The target, 5388_t:CDS:1 from Ambispora (possibly a single domain of it): MSFRLPYLLPIVTLIHSPTCATSIKALNILKSAKTASLDAFDIDIIDCTQQEVTKDQLVTIAEYLGNDFKQVLKKSSEDINSTVVQEKNTQNRSHEKIGEEFMPKTVDQFVNLVKGNPWSLRPPILVDWNKGHAMAVRQPEKINDFLIDLGYMRK

The starting design, an 82-residue minibinder: MSEEEEEEARRVLERLRRKMEEFRRAQKEGNIELAIRIAEEVVRLYEEYKETAKSEEVKREMRRMALIMQFFLKVAGRRLSQ

Co-folded model of the target and the binder:
Amino acid sequence: MSFRLPYLLPIVTLIHSPTCATSIKALNILKSAKTASLDAFDIDIIDCTQQEVTKDQLVTIAEYLGNDFKQVLKKSSEDINSTVVQEKNTQNRSHEKIGEEFMPKTVDQFVNLVKGNPWSLRPPILVDWNKGHAMAVRQPEKINDFLIDLGYMRK
Amino acid sequence: MSEEEEEEARRVLERLRRKMEEFRRAQKEGNIELAIRIAEEVVRLYEEYKETAKSEEVKREMRRMALIMQFFLKVAGRRLSQ
Repeated sequence: MSFRLPYLLPIVTLIHSPTCATSIKALNILKSAKTASLDAFDIDIIDCTQQEVTKDQLVTIAEYLGNDFKQVLKKSSEDINSTVVQEKNTQNRSHEKIGEEFMPKTVDQFVNLVKGNPWSLRPPILVDWNKGHAMAVRQPEKINDFLIDLGYMRK
Repeated sequence: MSEEEEEEARRVLERLRRKMEEFRRAQKEGNIELAIRIAEEVVRLYEEYKETAKSEEVKREMRRMALIMQFFLKVAGRRLSQ
């Protein structure tokens, strides 16, 4: 009767870190959303602790995020409450934080920063390559809104 | 880089666009084996010619097509290996 396979399902990619609590929660919410949607989409996972996020992927993520692409970068605290002090033990002066002047302003600068400093990428990140949408996940519960906007879930 | 390289990149871009249309038709018809073959060709052409393009417009479009096909192939490979 029906021999067609659902290979045509939309794919949502999660750039994931299994050591990040927020990323673990994001994955769980995404899996729950897939079930709740009656498998309206497939989940693809890039474990950024095991795989390098490629230049092509980074460029595209930044293009999708537009002016918000800085949101996928780890900042050493955005304010004076940072307790993490990064020591660069060299004969040269070193920065413990990425200041506003070092924050990338262009996609090329962003890609070069992440390729040279893979630790600076902040998972989790959700991407729909085909529909051209990305989300820097900070509040994992907002993943459902993202999926609704993409048409994979009902309100 | 030469203008001849940019013209070649634009010819490849047009070929990729036609392949994407063929892919969409294959998907609509449920012809998964053909869709996989087309996706593999798109990725191969992109990898061969990605450094030839200098225009950001051409680079962006080629890259998007290749990424879509790469993720399709990743998912399709999992399904077919079951």

The site combined target strands (I11, T13 and D42 to I46), helical residues (Y7, D56, Q57, V59, T60 and E63) and a loop carrying W129 and N130. The binder met it mainly through helix 3, where L67, I68, F71 and V75 supplied nonpolar contact and R60, R63, K74, R78 and R79 paired with target acids. All structures and outcomes here were computed, and none was measured in a lab. Each round made swaps in the template, the best design up to that point, and was compared with it.

## Round 1: positions 68, 70, 71 and 75

The variant with I to S at position 68, Q to G at 70, F to Y at 71 and V to R at 75 was predicted to bind far less strongly. In the template, I68 had rested on target W129 and N130, F71 on target D44, I46 and W129, and V75 on target I11, while Q70 had no regular partner. The variant could not be placed reliably. A more polar face and a helix-weakening glycine were plausible causes, though their effects could not be separated.

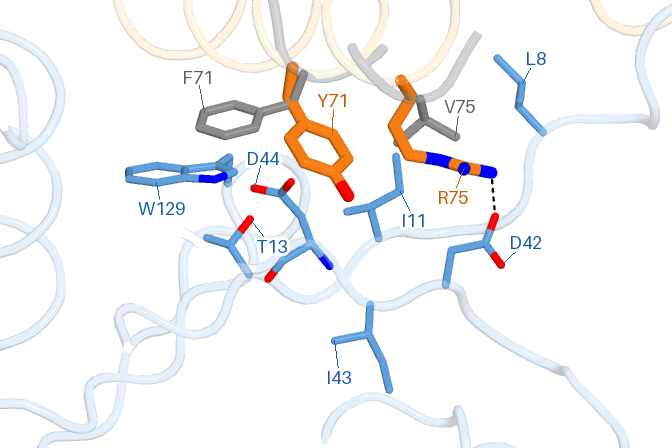
Binder F to Y at 71 and V to R at 75 near target I11, D44 and W129, with old side chains gray, new ones orange and target residues blue. Each close-up shows one of several predicted models, with close polar atoms joined by dashes; the discussion ignores those that don't recur across predictions.

## Round 2: position 64

Swapping R to M at position 64 reduced predicted affinity. The arginine had only grazed target Y64, W129 and N130, and the methionine grazed W129 alone. Binder I32 gained contact with target L5, but the swap was dropped. Such light contacts explained little, although a polar side chain may suit the edge of this loop better.

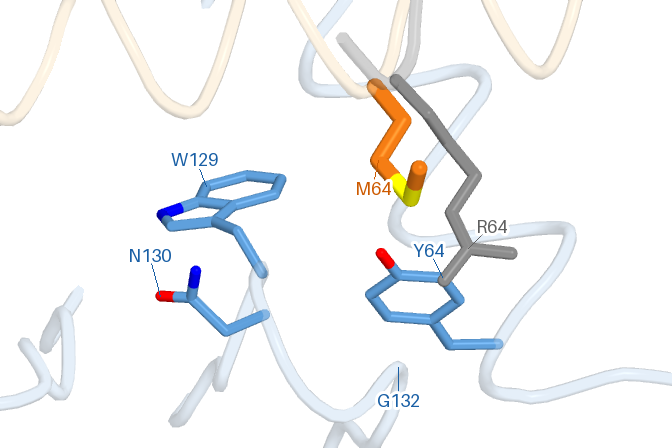
Binder R to M at 64 beside target Y64, W129 and N130.

## Round 3: positions 63, 67, 71 and 76

Together, R to W at position 63, L to H at 67, F to K at 71 and A to Y at 76 seemed to hurt modelled binding badly. No dependable pose emerged. Binder R63 had formed a salt bridge with target E63, binder L67 and F71 had both leaned on target W129, and binder A76 had just brushed target Y7. Removing a charge pair while making the central patch polar probably cost too much.

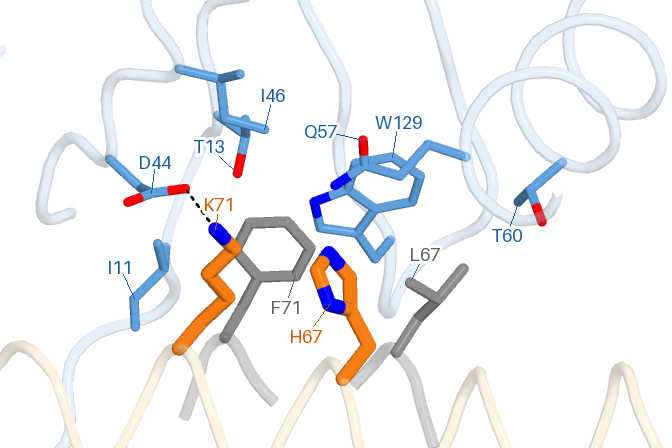
Binder F to K at 71 and L to H at 67 near target D44, I46, T60 and W129.

## Round 4: positions 32, 46, 63 and 74

With I to T at position 32, Y to F at 46, R to E at 63 and K to D at 74, the predicted grip was far looser than before, and the binder's placement became uncertain. Binder I32 had touched target Y7, and binder Y46 had hydrogen-bonded to target D56, which phenylalanine's side chain cannot do. The swaps at 63 and 74 put acids where bases had paired with target E63 and D44, so repulsion likely contributed.

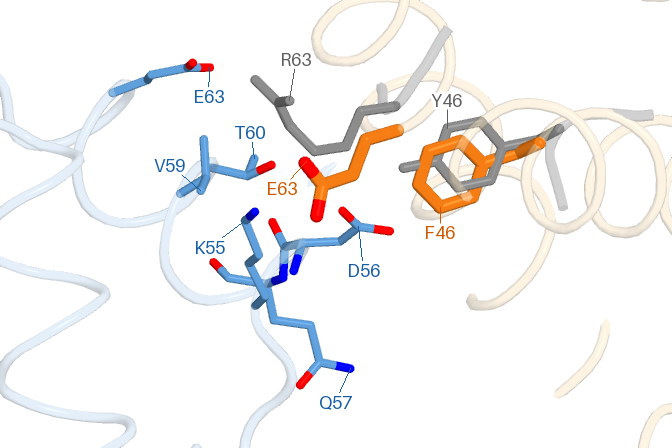
Binder R to E at 63 and Y to F at 46, laid onto the earlier pose, near target D56, V59 and E63.

## Round 5: position 71

With F to L at position 71, the binder was expected to bind better. The phenylalanine had lain against target D44, I46 and W129, whereas the leucine kept D44 and traded the other two for I11. A smaller, branched side chain may have fitted the strand surface more comfortably while staying nonpolar. This variant became the template.

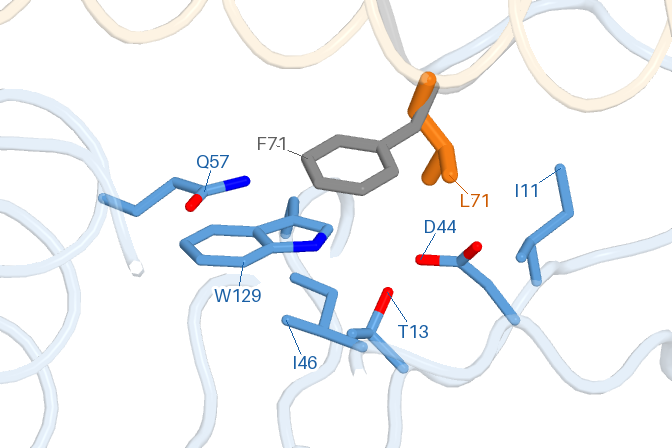
Binder F to L at 71 among target I11, D44, I46 and W129.

## Round 6: position 68

The variant with I to Y at position 68 was predicted to bind less strongly. Both side chains sat against target N130. Elsewhere, binder F72 gained contact with target L8, and binder R79 lost contact with target Y7. That exchange gave no clear explanation, but the ring may have been too bulky beside the loop. The template kept I68.

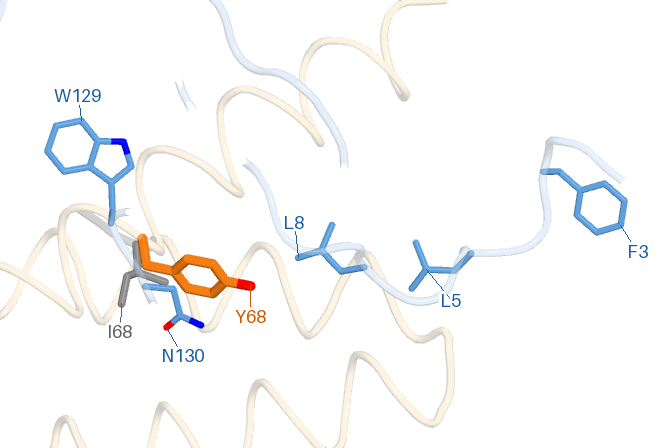
Binder I to Y at 68 near target L8, W129 and N130.

## Round 7: positions 58, 67, 74 and 75

Swapping V to N at position 58, L to N at 67, K to S at 74 and V to R at 75 sharply reduced computed affinity and left no trustworthy pose. Binder V58 had made no lasting contact, but L67 had nestled among target D56, T60 and W129, and V75 against target Y7 and I11. Binder K74 had held target D44 by a salt bridge and the backbone of I45 by a hydrogen bond. Serine lacks that reach and charge, and asparagine is a poor substitute for leucine's nonpolar surface, so several losses probably added up.

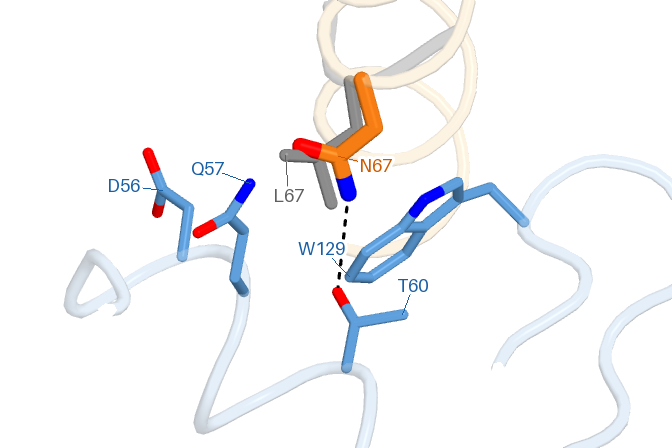
Binder L to N at 67 among target D56, Q57, T60 and W129.

## Round 8: position 75

On its own, V to K at position 75 seemed binding-neutral in the prediction. The lysine kept the valine's contact with target I11 but not with Y7, and binder R79 lost its salt bridge to target D42. Lysine's long carbon chain may have stood in for valine. The template was unchanged.

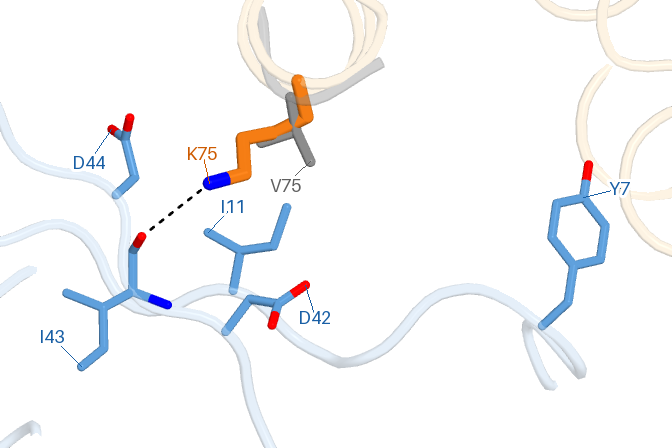
Binder V to K at 75 near target Y7, I11 and D42.

## Round 9: positions 32, 52, 68 and 75

With I to L at position 32, T to L at 52, I to L at 68 and V to K at 75, the modelled grip was tighter than before. Binder L68 reached target W129 as well as N130, where the template's isoleucine had met only N130. Binder K75 lay on target I11 and formed a salt bridge with D42, while binder R79 let go of target D42 and Y7. Positions 32 and 52, on helix 2, had no stable target contact before or after.

Since the lysine alone had been neutral, the gain presumably involved at least one other swap, but none could be singled out. All four were carried into the new template.

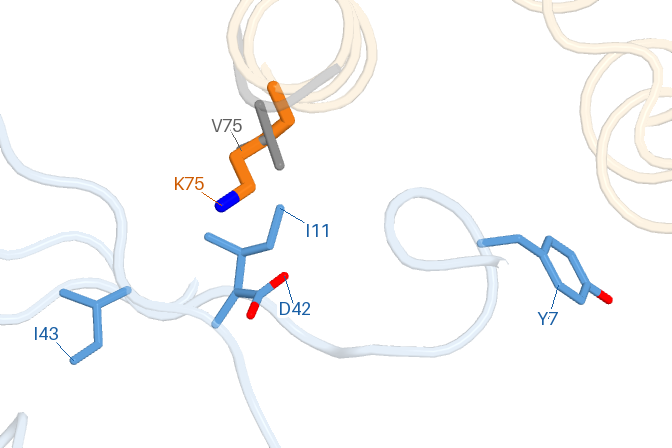
Binder V to K at 75 with target Y7, I11, D42 and I43.

## Round 10: position 71

With L to Y at position 71, the binder was expected to bind far worse. The tyrosine kept the contacts with target I11 and D44 and even added a hydrogen bond to D42. However, the binder shifted, and its R63, L67 and L68 came away from target V59, D56 and W129, respectively. The larger ring apparently displaced helix 3, costing more than the new bond returned.

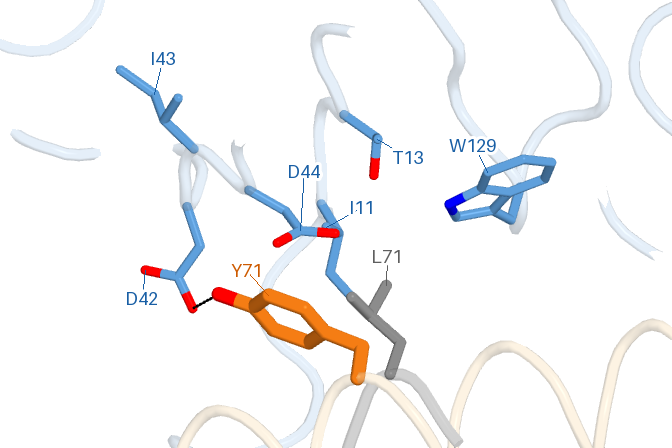
Binder L to Y at 71 near target I11, D42 and D44.

## Round 11: position 79

The variant with R to Y at position 79 was predicted to bind about as strongly. Neither side chain engaged the target consistently. With binder K75 now paired to target D42, the charge at 79 was probably dispensable. The template retained the arginine.

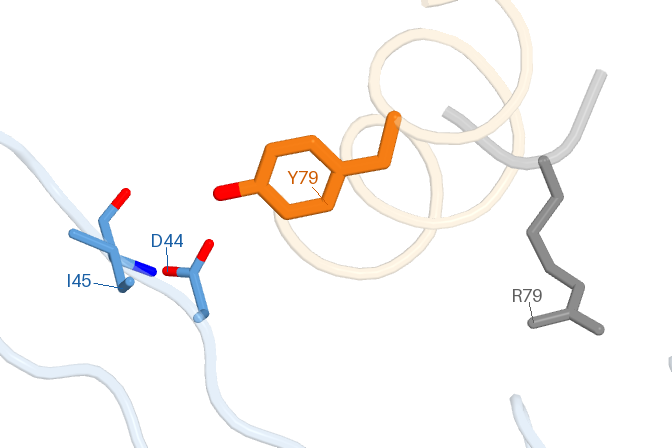
Binder R to Y at 79, with the old binder laid onto the new pose, alongside target D44 and I45.

## Round 12: positions 46, 47, 74 and 78

Swapping Y to F at position 46, E to K at 47, K to Q at 74 and R to G at 78 greatly reduced predicted affinity. Binder F46 still touched target D56 but without the hydrogen bond. Binder Q74 only skimmed target D44, losing both the salt bridge and the bond to the I45 backbone, and G78 gave up a faint contact with target I43.

The pose moved, bringing binder K50 into a salt bridge with target D56 and binder L67 against target Q57. Those gains, and the removal of binder E47's like charge near D56, were apparently outweighed by the lost polar anchors.

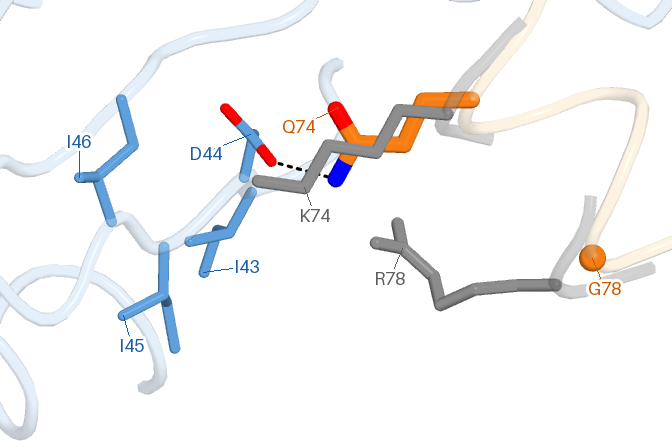
Binder K to Q at 74 and R to G at 78 beside target I43, D44, I45 and I46.

## Round 13: positions 27, 28, 46 and 74

Together, Q to Y at position 27, K to A at 28, Y to L at 46 and K to F at 74 seemed to hurt computed binding severely, and no convincing complex was found. Binder Q27 and K28, on helix 1, had rested against target Y7. The new side chains at 46 and 74 could not make the former polar bonds to target D56, D44 and I45, which was likely part of the cause.

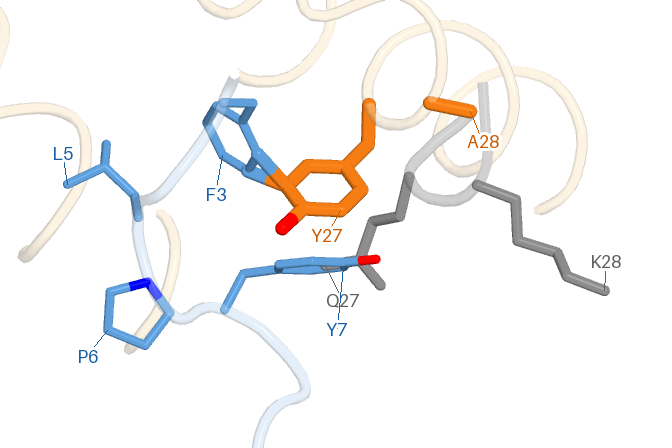
Binder Q to Y at 27 and K to A at 28 near target L5, P6 and Y7.

## Round 14: positions 47, 63, 72 and 74

With E to D at position 47, R to H at 63, F to Q at 72 and K to A at 74, the predicted grip was much looser, with no reliable placement. Position 47 stayed acidic, and binder F72 had had no regular target partner. The likelier losses were binder R63's bonds to target T60 and E63 and binder K74's to target D44 and I45, since both replacements are shorter and mostly or wholly uncharged.

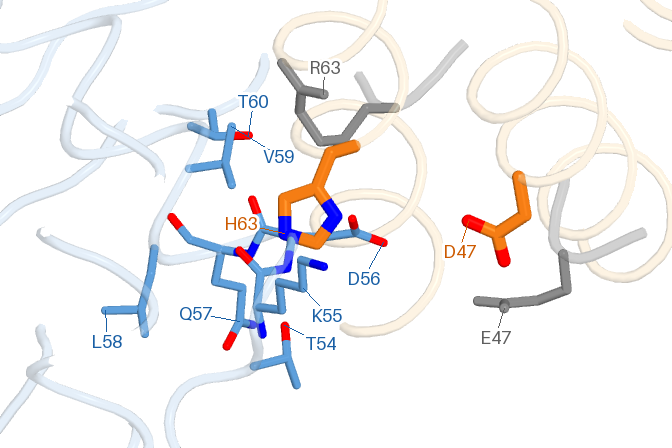
Binder R to H at 63 and E to D at 47, laid onto the earlier pose, near target D56, V59 and T60.

## Round 15: position 28

With K to R at position 28, the binder was expected to bind about equally well. The arginine did not keep the lysine's contact with target Y7, and binder Q27 lost it too, suggesting that this edge of the interface contributed little. The swap was not kept.

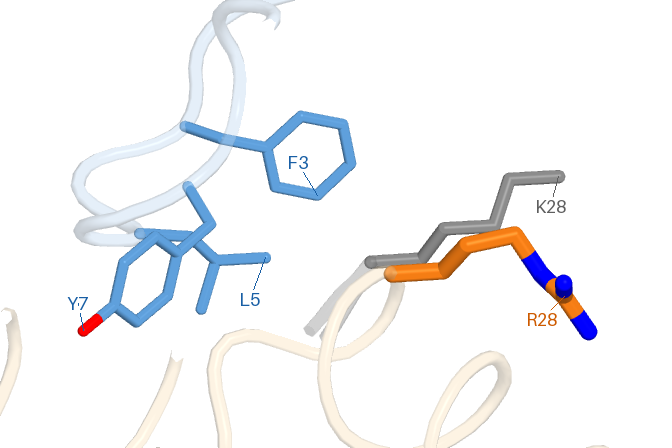
Binder K to R at 28 near target F3, L5 and Y7.

## Round 16: positions 46, 63, 67 and 79

The variant with Y to V at position 46, R to S at 63, L to Y at 67 and R to V at 79 was predicted to bind far less strongly, and its pose was unresolved. Binder Y46, R63 and L67 had all converged on target D56, whereas R79 had been unengaged. Shortening two members of that cluster and enlarging the third probably spoiled its fit to the target helix.

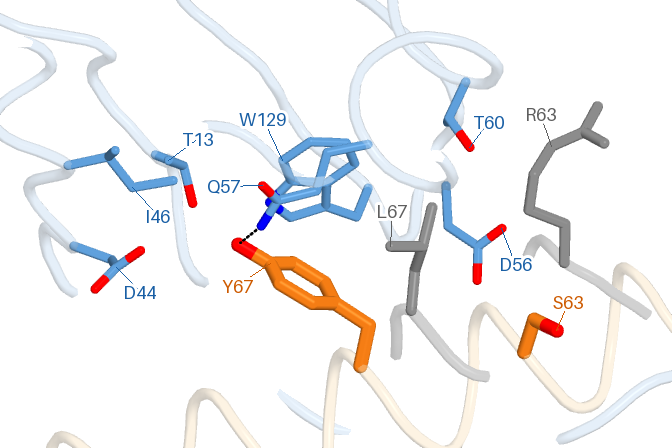
Binder L to Y at 67 and R to S at 63 near target D56, T60 and W129.

## Round 17: position 72

Swapping F to L at position 72 reduced modelled affinity. The leucine reached target L8, where the phenylalanine had made no lasting contact, but the pose shifted and binder Q27 left target Y7. The ring may have helped to hold the binder's own helices in place, although the target contacts could not confirm this. The template kept F72.

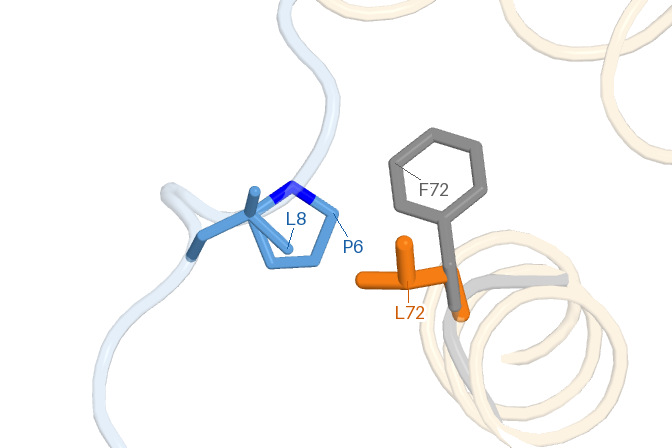
Binder F to L at 72 near target P6 and L8.

## The resulting design

The best design was the template from round 9: MSEEEEEEARRVLERLRRKMEEFRRAQKEGNLELAIRIAEEVVRLYEEYKELAKSEEVKREMRRMALLMQLFLKKAGRRLSQ

It carried F to L at position 71, I to L at 32, T to L at 52, I to L at 68 and V to K at 75. Its interface was confidently modelled, and it was predicted to bind far better than the start.

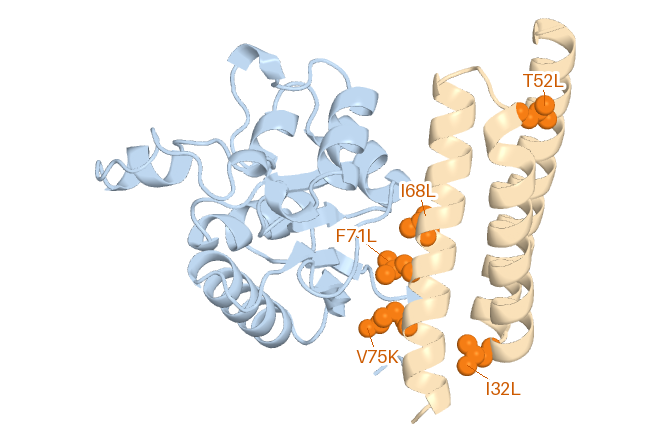
The whole final complex, with the target pale blue, the binder pale orange and side chains that differ from the start as orange spheres.

The predictions favored a helix with a compact nonpolar centre and positive charge on either side. Leucines at binder positions 67, 68 and 71 covered target T60, W129 and I11. On one side, binder R60 and R63 paired with target E63, binder Y46 hydrogen-bonded to target D56, and binder R64 bonded to target N130. On the other, binder K74 held target D44 and the I45 backbone, and binder K75 paired with target D42. Support for binder Y46, R63, L67 and K74 came from contacts and combined swaps only, and R60 was never varied.

Binder positions 28 and 79 tolerated the single swaps tried. The predictions disfavored tyrosine at 68 or 71, methionine at 64, leucine at 72, and combinations that made the centre polar or stripped the long basic side chains from 63 or 74.